Biochemist: The target is the perlucin-like protein of Mytilus californianus: MFSSDALSWYLAESSCRGHGARLAEVTTKAQSDYLISMVKILKNGHEYWLGGRDDIIEGTWQWASSDRVFTYTAWGPSNPSNSGGNEDCLHLHDFGSDGIKWNDILCQRAMKFICEKQLDSDNSEIIG

The starting minibinder is: GKRLLPIYNPDSDDDDDDDYGFLVSAKKDGDKLKLTVKIRKKKKKGKWKKIDPKILKKIKDAIEKTKVLDDLPTIFLLIN

The predicted pose of the binder on its target:
Amino acid sequence: MFSSDALSWYLAESSCRGHGARLAEVTTKAQSDYLISMVKILKNGHEYWLGGRDDIIEGTWQWASSDRVFTYTAWGPSNPSNSGGNEDCLHLHDFGSDGIKWNDILCQRAMKFICEKQLDSDNSEIIG
Amino acid sequence: GKRLLPIYNPDSDDDDDDDYGFLVSAKKDGDKLKLTVKIRKKKKKGKWKKIDPKILKKIKDAIEKTKVLDDLPTIFLLIN
């Protein structure tokens, strides 16, 4: 039941690592468009953790696994709310008519999540 | 009558269907796309099954439209 449960950000990251993966790190528009398409097609109907945090310095968003500071972003309206002080982790959120975009929220919230990994170029392994 | 447990249908508004996990593997092999999508229902504890071919086509079309494999030569996603 482990991978179908809603988890805090840290537990979700740990779950991804248990599959040899990481919470998704979205660094290009093509990747962003793809993930949004997947969420719409699969209609899990939920919000999803991604691999971003600003827990070292408030207002400095970085990818937790690669340690890269954000360059590409897809924040929803009025986000990130860096002045809030209580929202430190990145998730996908459905802003209705504004579409699915990035939002920041308390890392302790239980939420579904998206793991990613780069497979070797000549290897298309299927887990499960 | 009761329905068979379905391949995932994204048009369903049944709350029990929201407990699915998804595994997506995609790879560009020359001009071809190798795509595998599997789904599991929460109650079945990790038994992965094939996804509806109509859904698979939508995913294939999205990969091609976004050109995500131009940036990422292979993809593995676990959506939970």

Structural biologist: Every structure and outcome here comes from computer prediction, not from measurement.

Biochemist: What does T66F do to the binder?

Structural biologist: The predicted effect is strongly negative. T66 sits in the binder's helix, against D33 and Y34 of a target helix. With phenylalanine there, the binder can no longer be placed with confidence. A bulky ring may not fit where the small threonine does. The starting design remains the incumbent, meaning the best design so far.

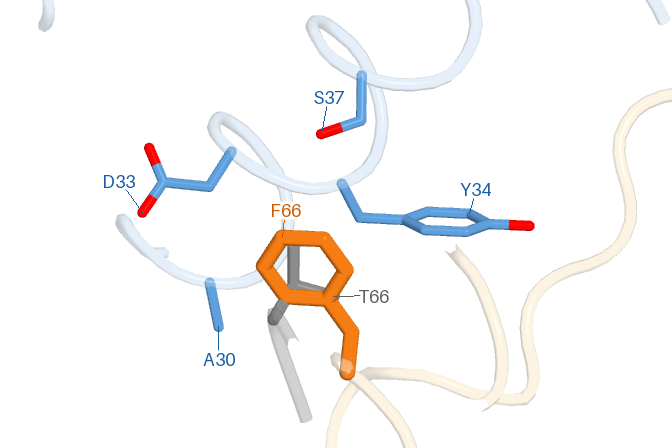
T66F near target A30, D33, Y34 and S37, with the old side chain gray, the new one orange and target residues blue. Here and below, any dashes link polar atoms that lie close in one sampled model; the text follows the consensus of the predictions, so the two can differ.

Biochemist: And K58L, in the same helix?

Structural biologist: The predicted effect is neutral. Lysine rests against target I41, and so does leucine. The hydrocarbon part of lysine probably already supplies what that nonpolar neighbor needs, so the mutation is not kept.

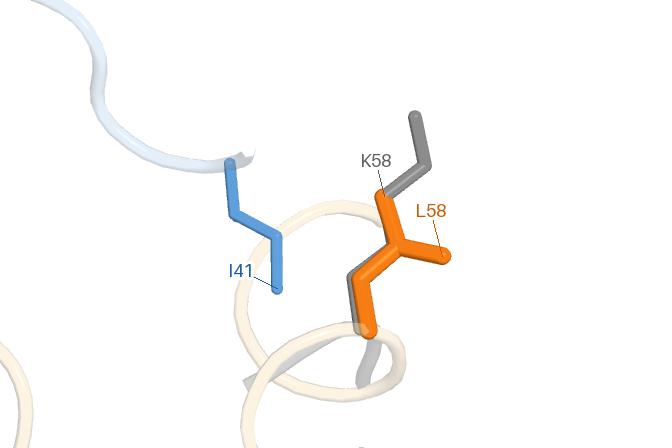
K58L beside target I41.

Biochemist: How does P10Q+N80D compare?

Structural biologist: It comes out about level with the incumbent. The binder's loop residue P10 only grazes target I41, L42 and K43, and glutamine finds no lasting partner. At the end of the binder's third strand, D80 keeps asparagine's backbone hydrogen bond and side-chain contact with target F113. Binder L77 loses touch with target E116. The separate effects of the mutations are unknown, and neither is retained.

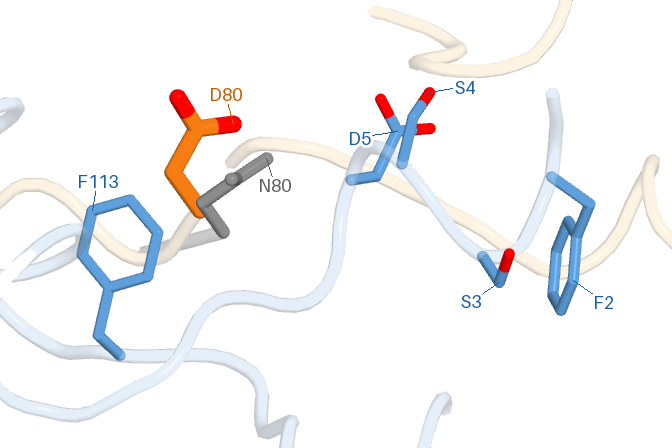
N80D with target F2, S3, S4, D5 and F113.

Biochemist: What about N80V?

Structural biologist: Here the predicted effect is positive. Valine preserves both the backbone bond and the packing with target F113, and it also reaches target D5, although binder D71 gives up its hydrogen bond to target T28. Valine favors strands and suits an aromatic neighbor, which may explain the gain. This mutant becomes the incumbent.

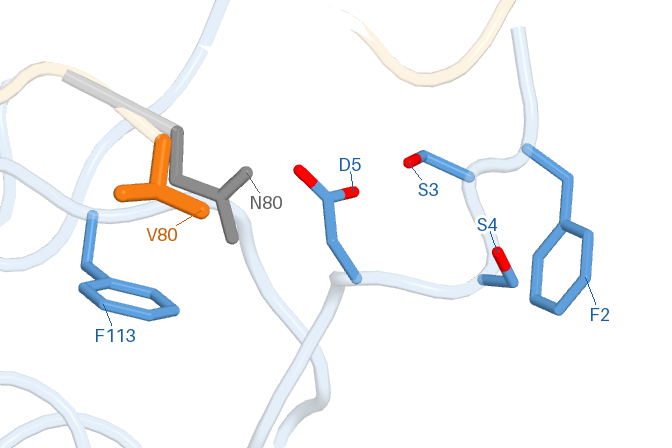
N80V among target F2, S3, S4, D5 and F113.

Biochemist: What happens when T74A is added?

Structural biologist: That has a positive predicted effect. In the incumbent, T74, at the other end of the third strand, simply leans on target L119. Alanine keeps that contact and forms a backbone-to-backbone hydrogen bond with L119, while binder L72 gains contact with target Q118. My inference is that the smaller side chain lets the main chains settle together. The incumbent now carries T74A+N80V.

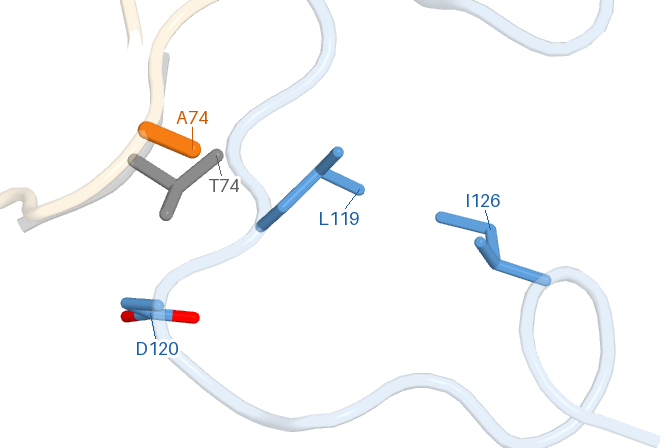
T74A near target L119, D120 and I126.

Biochemist: What does the binder's K43Q do?

Structural biologist: Its predicted effect is negative. Neither lysine nor glutamine at this loop position holds on to the target, yet the binder shifts. Binder V80 touches target D5, but binder Y8 and P10 lose their hold on target L42, and the salt bridge between binder D19 and target K112 disappears. Direct contacts at the mutated position do not explain this, and the lysine stays.

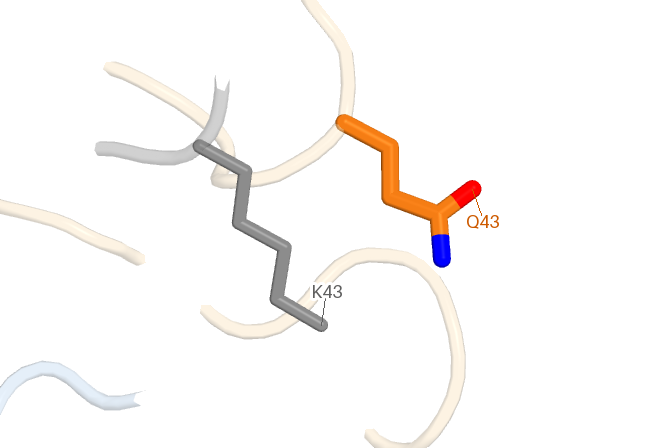
Binder K43Q, with the old binder overlaid on the new pose and no target residue near enough to draw.

Biochemist: And Y8F, which removes just a hydroxyl?

Structural biologist: The predicted effect is negative. Binder Y8, in a loop, hydrogen-bonds to the backbone of target L42, whereas phenylalanine has no persistent contact. The binder moves, gaining contacts with target D5, M38 and L119 but losing the A74 backbone bond to target L119 and the L72 contact with target Q118. The hydroxyl seems to help fix the binder's position, so tyrosine is retained.

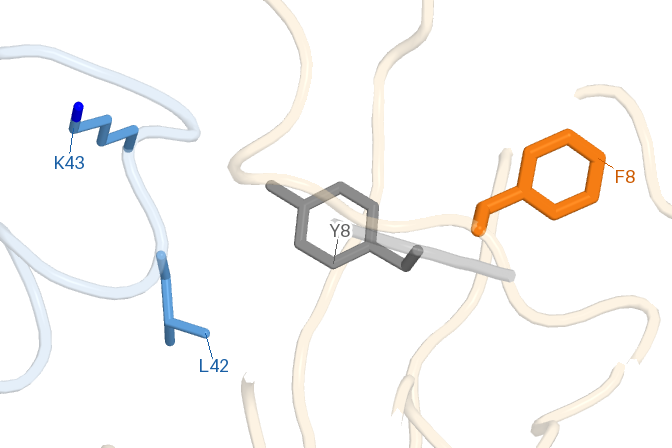
Y8F next to target L42 and K43.

Biochemist: How does L78F fare?

Structural biologist: It has a negative predicted effect. L78, in the binder's third strand, lies against target H19 and C115 and bonds to the C115 backbone. Phenylalanine keeps all that and reaches target A21, and binder F76 picks up target L119. However, binder P10 parts from target L42, and binder L72 from target Q118. The larger ring may fit locally at the expense of the fit elsewhere. The incumbent stands.

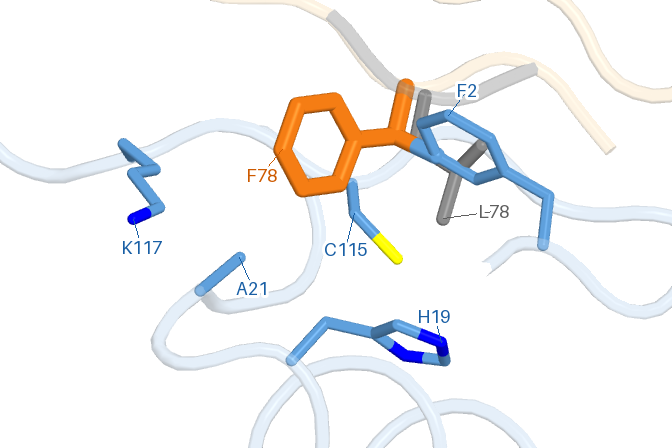
L78F with target F2, H19, A21, C115 and K117.

Biochemist: What about F76E+V80N?

Structural biologist: For this pair, the predicted effect is positive. Both positions are in the third strand. E76 keeps the backbone bond with target K117 but gives up the ring's packing against it. Position 80 returns to asparagine, with the same bond and packing at target F113. Glutamate could complement the positive charge of K117, but no salt bridge appears, so the contacts leave the gain unexplained. Neither mutation can take the credit alone. Both go forward, making the incumbent the starting design plus T74A+F76E.

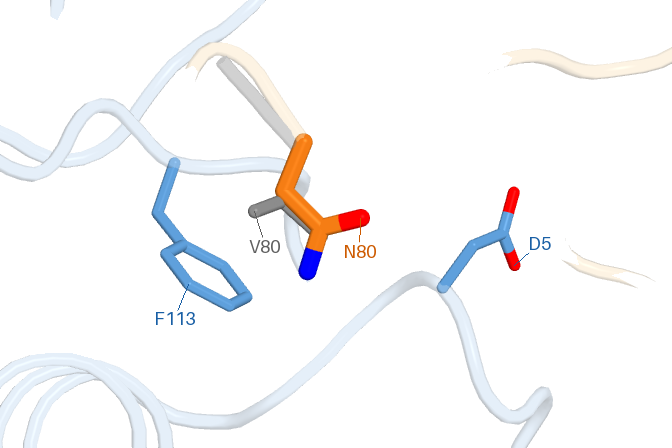
V80N beside target D5 and F113.

Biochemist: Does I75L change anything?

Structural biologist: The predicted effect is essentially nil. In the incumbent, this strand isoleucine only brushes target Q31, Y34, E116 and K117. Leucine sits more firmly against Y34, with no overall benefit. The position appears to accept either hydrophobic shape, and I75 stays.

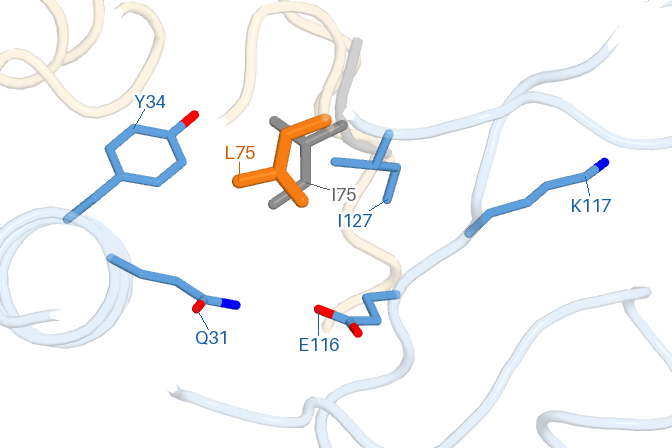
I75L among target Q31, Y34, E116, K117 and I127.

Biochemist: And D18P, in the binder's acidic loop?

Structural biologist: That gives a large negative predicted effect. Neither aspartate nor proline engages the target consistently, but the binder shifts. Its Y8 loses the hydrogen bond to target L42, and its P10 leaves target L42 and K43. Proline restricts the backbone and removes a charge, and either change might disturb the loop that presents those residues. The mutation is dropped.

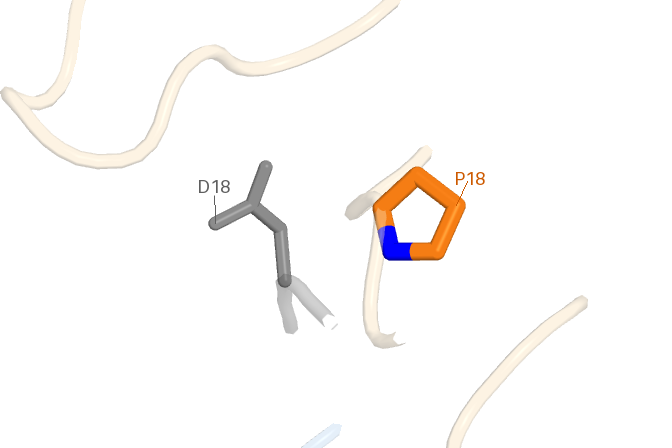
D18P, with the old binder superimposed on the new pose and no target residue close enough to show.

Biochemist: What if the two are combined, as D18P+I75L?

Structural biologist: The predicted effect is strongly negative. The incumbent has D18 clear of the target and I75 in light contact with it, while this mutant has no reliable binding arrangement at all. Since I75L alone is neutral and D18P alone is damaging, the proline is the likelier cause. The incumbent is unchanged.

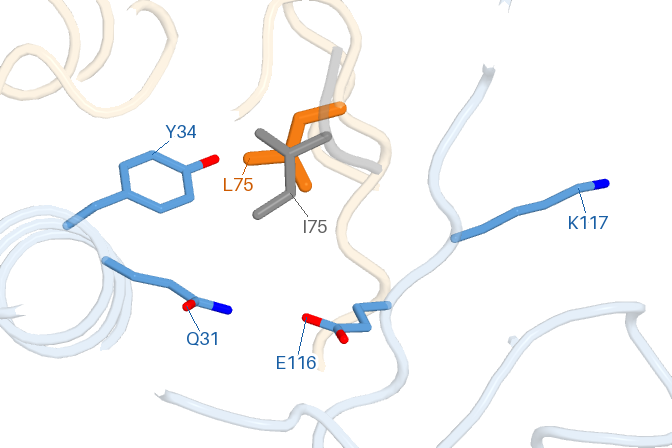
I75L with target Q31, Y34, E116 and K117.

Biochemist: What does V68A do?

Structural biologist: The predicted effect is negative, and by a wide margin. V68, in the loop after the binder's helix, nestles against target A30 and Y34. With alanine, the prediction cannot settle on a position for the binder. Valine's methyl groups probably fill a nonpolar space that alanine cannot reach, so valine stays.

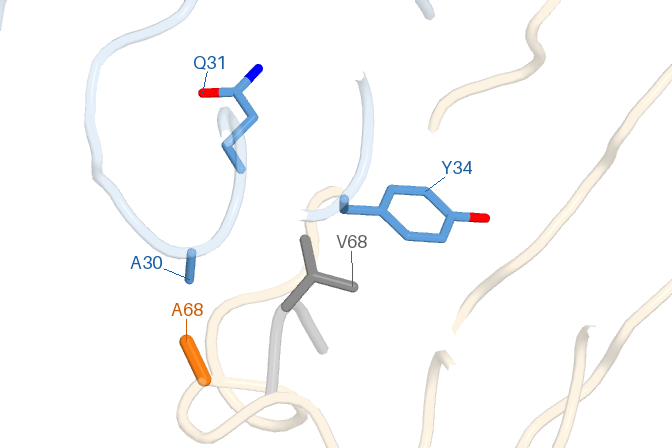
V68A near target A30, Q31 and Y34, with the mutant overlaid on the earlier design's pose.

Biochemist: How about D17N+L78I?

Structural biologist: Together they have a strongly negative predicted effect. Binder D17, a loop residue, has no regular partner, and asparagine just skims target K43. I78 loses leucine's packing with target H19 and C115, along with the backbone bond. The binder shifts, P10 leaves target L42, and the salt bridges from binder D11 to target K43 and binder D19 to target K112 break. Taken with L78F, this suggests that leucine's shape matters, but D17N could also be responsible. Neither is kept.

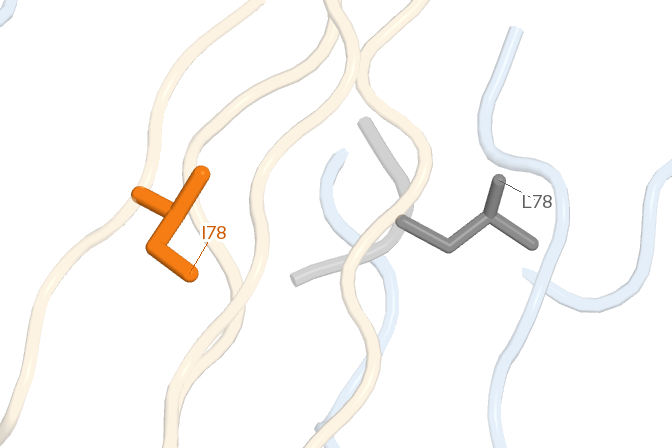
L78I, with the old binder laid over the new pose and no target residue within drawing range.

Biochemist: And P10I?

Structural biologist: A large negative effect is predicted. In the incumbent, binder P10 rests on target L42 and K43, whereas isoleucine makes only a glancing contact with target Y48. The binder moves, losing its Y8 hydrogen bond and its D11 and D19 salt bridges. Proline may shape the loop for these interactions. P10Q is tolerated in the earlier pair, but there proline hardly touches the target, so its importance may depend on the rest of the design. P10 stays.

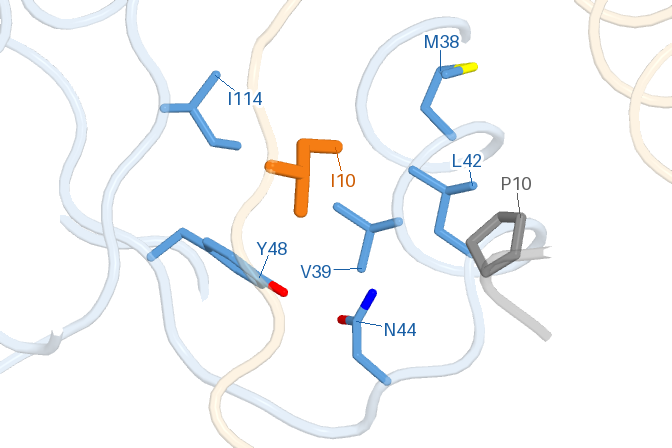
P10I with target M38, V39, L42, N44, Y48 and I114, the old binder overlaid on the new pose.

Biochemist: What does N80D do on its own?

Structural biologist: Its predicted effect is strongly negative. Binder N80 lies against target F113 and bonds to its backbone, but aspartate loses both interactions and the binder takes a different position. Repulsion from nearby target D5 is conceivable. However, D80 keeps those interactions alongside P10Q in the starting design, so charge alone cannot explain the result. The incumbent holds.

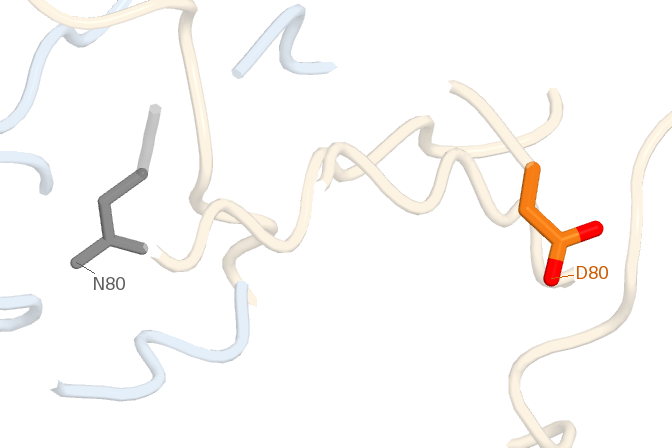
N80D, with the old binder superimposed on the new pose and no target residue near enough to include.

Biochemist: Which design is best overall?

Structural biologist: The starting design with T74A+F76E, which is predicted to be far better than the start and has a confidently modelled interface: GKRLLPIYNPDSDDDDDDDYGFLVSAKKDGDKLKLTVKIRKKKKKGKWKKIDPKILKKIKDAIEKTKVLDDLPAIELLIN

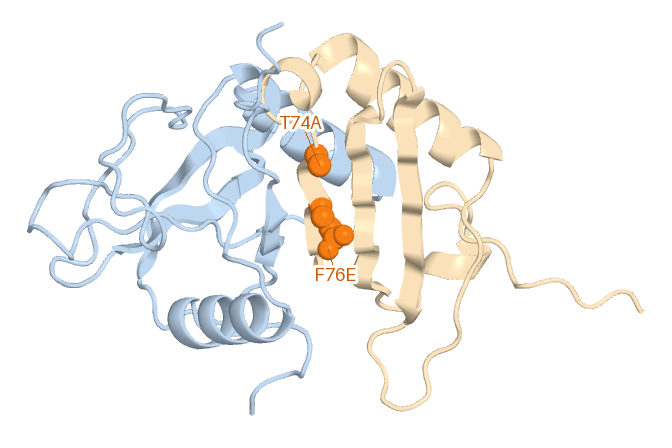
The whole final complex, with the target pale blue, the binder pale orange and side chains that differ from the start as orange spheres.

Biochemist: So what does this target want from a binder?

Structural biologist: The predictions favor a strand that pairs with the target's backbone, through binder positions 74, 76, 78 and 80 meeting target L119, K117, C115 and F113. They favor small alanine at 74 and leucine at 78, with glutamate at 76 supported only in combination with asparagine at 80. Valine also works at 80 in earlier designs.

Beside that strand, binder I59, I63, V68, L77 and I79 supply nonpolar side chains to the target surface around Y34 and M38, with compact T66 alongside. Positions 58 and 75 tolerate leucine without gaining from it. The favored loop has the Y8 hydroxyl bonding to the backbone of target L42, P10 against target L42 and K43, and acidic D11 and D19 paired with target K43 and K112.

The predictions argue against phenylalanine at binder positions 8, 66 and 78, alanine at 68 and, in this design, isoleucine at 10 or aspartate at 80. They also disfavor D18P and K43Q in the binder, so even loop residues that stay clear of the target need care.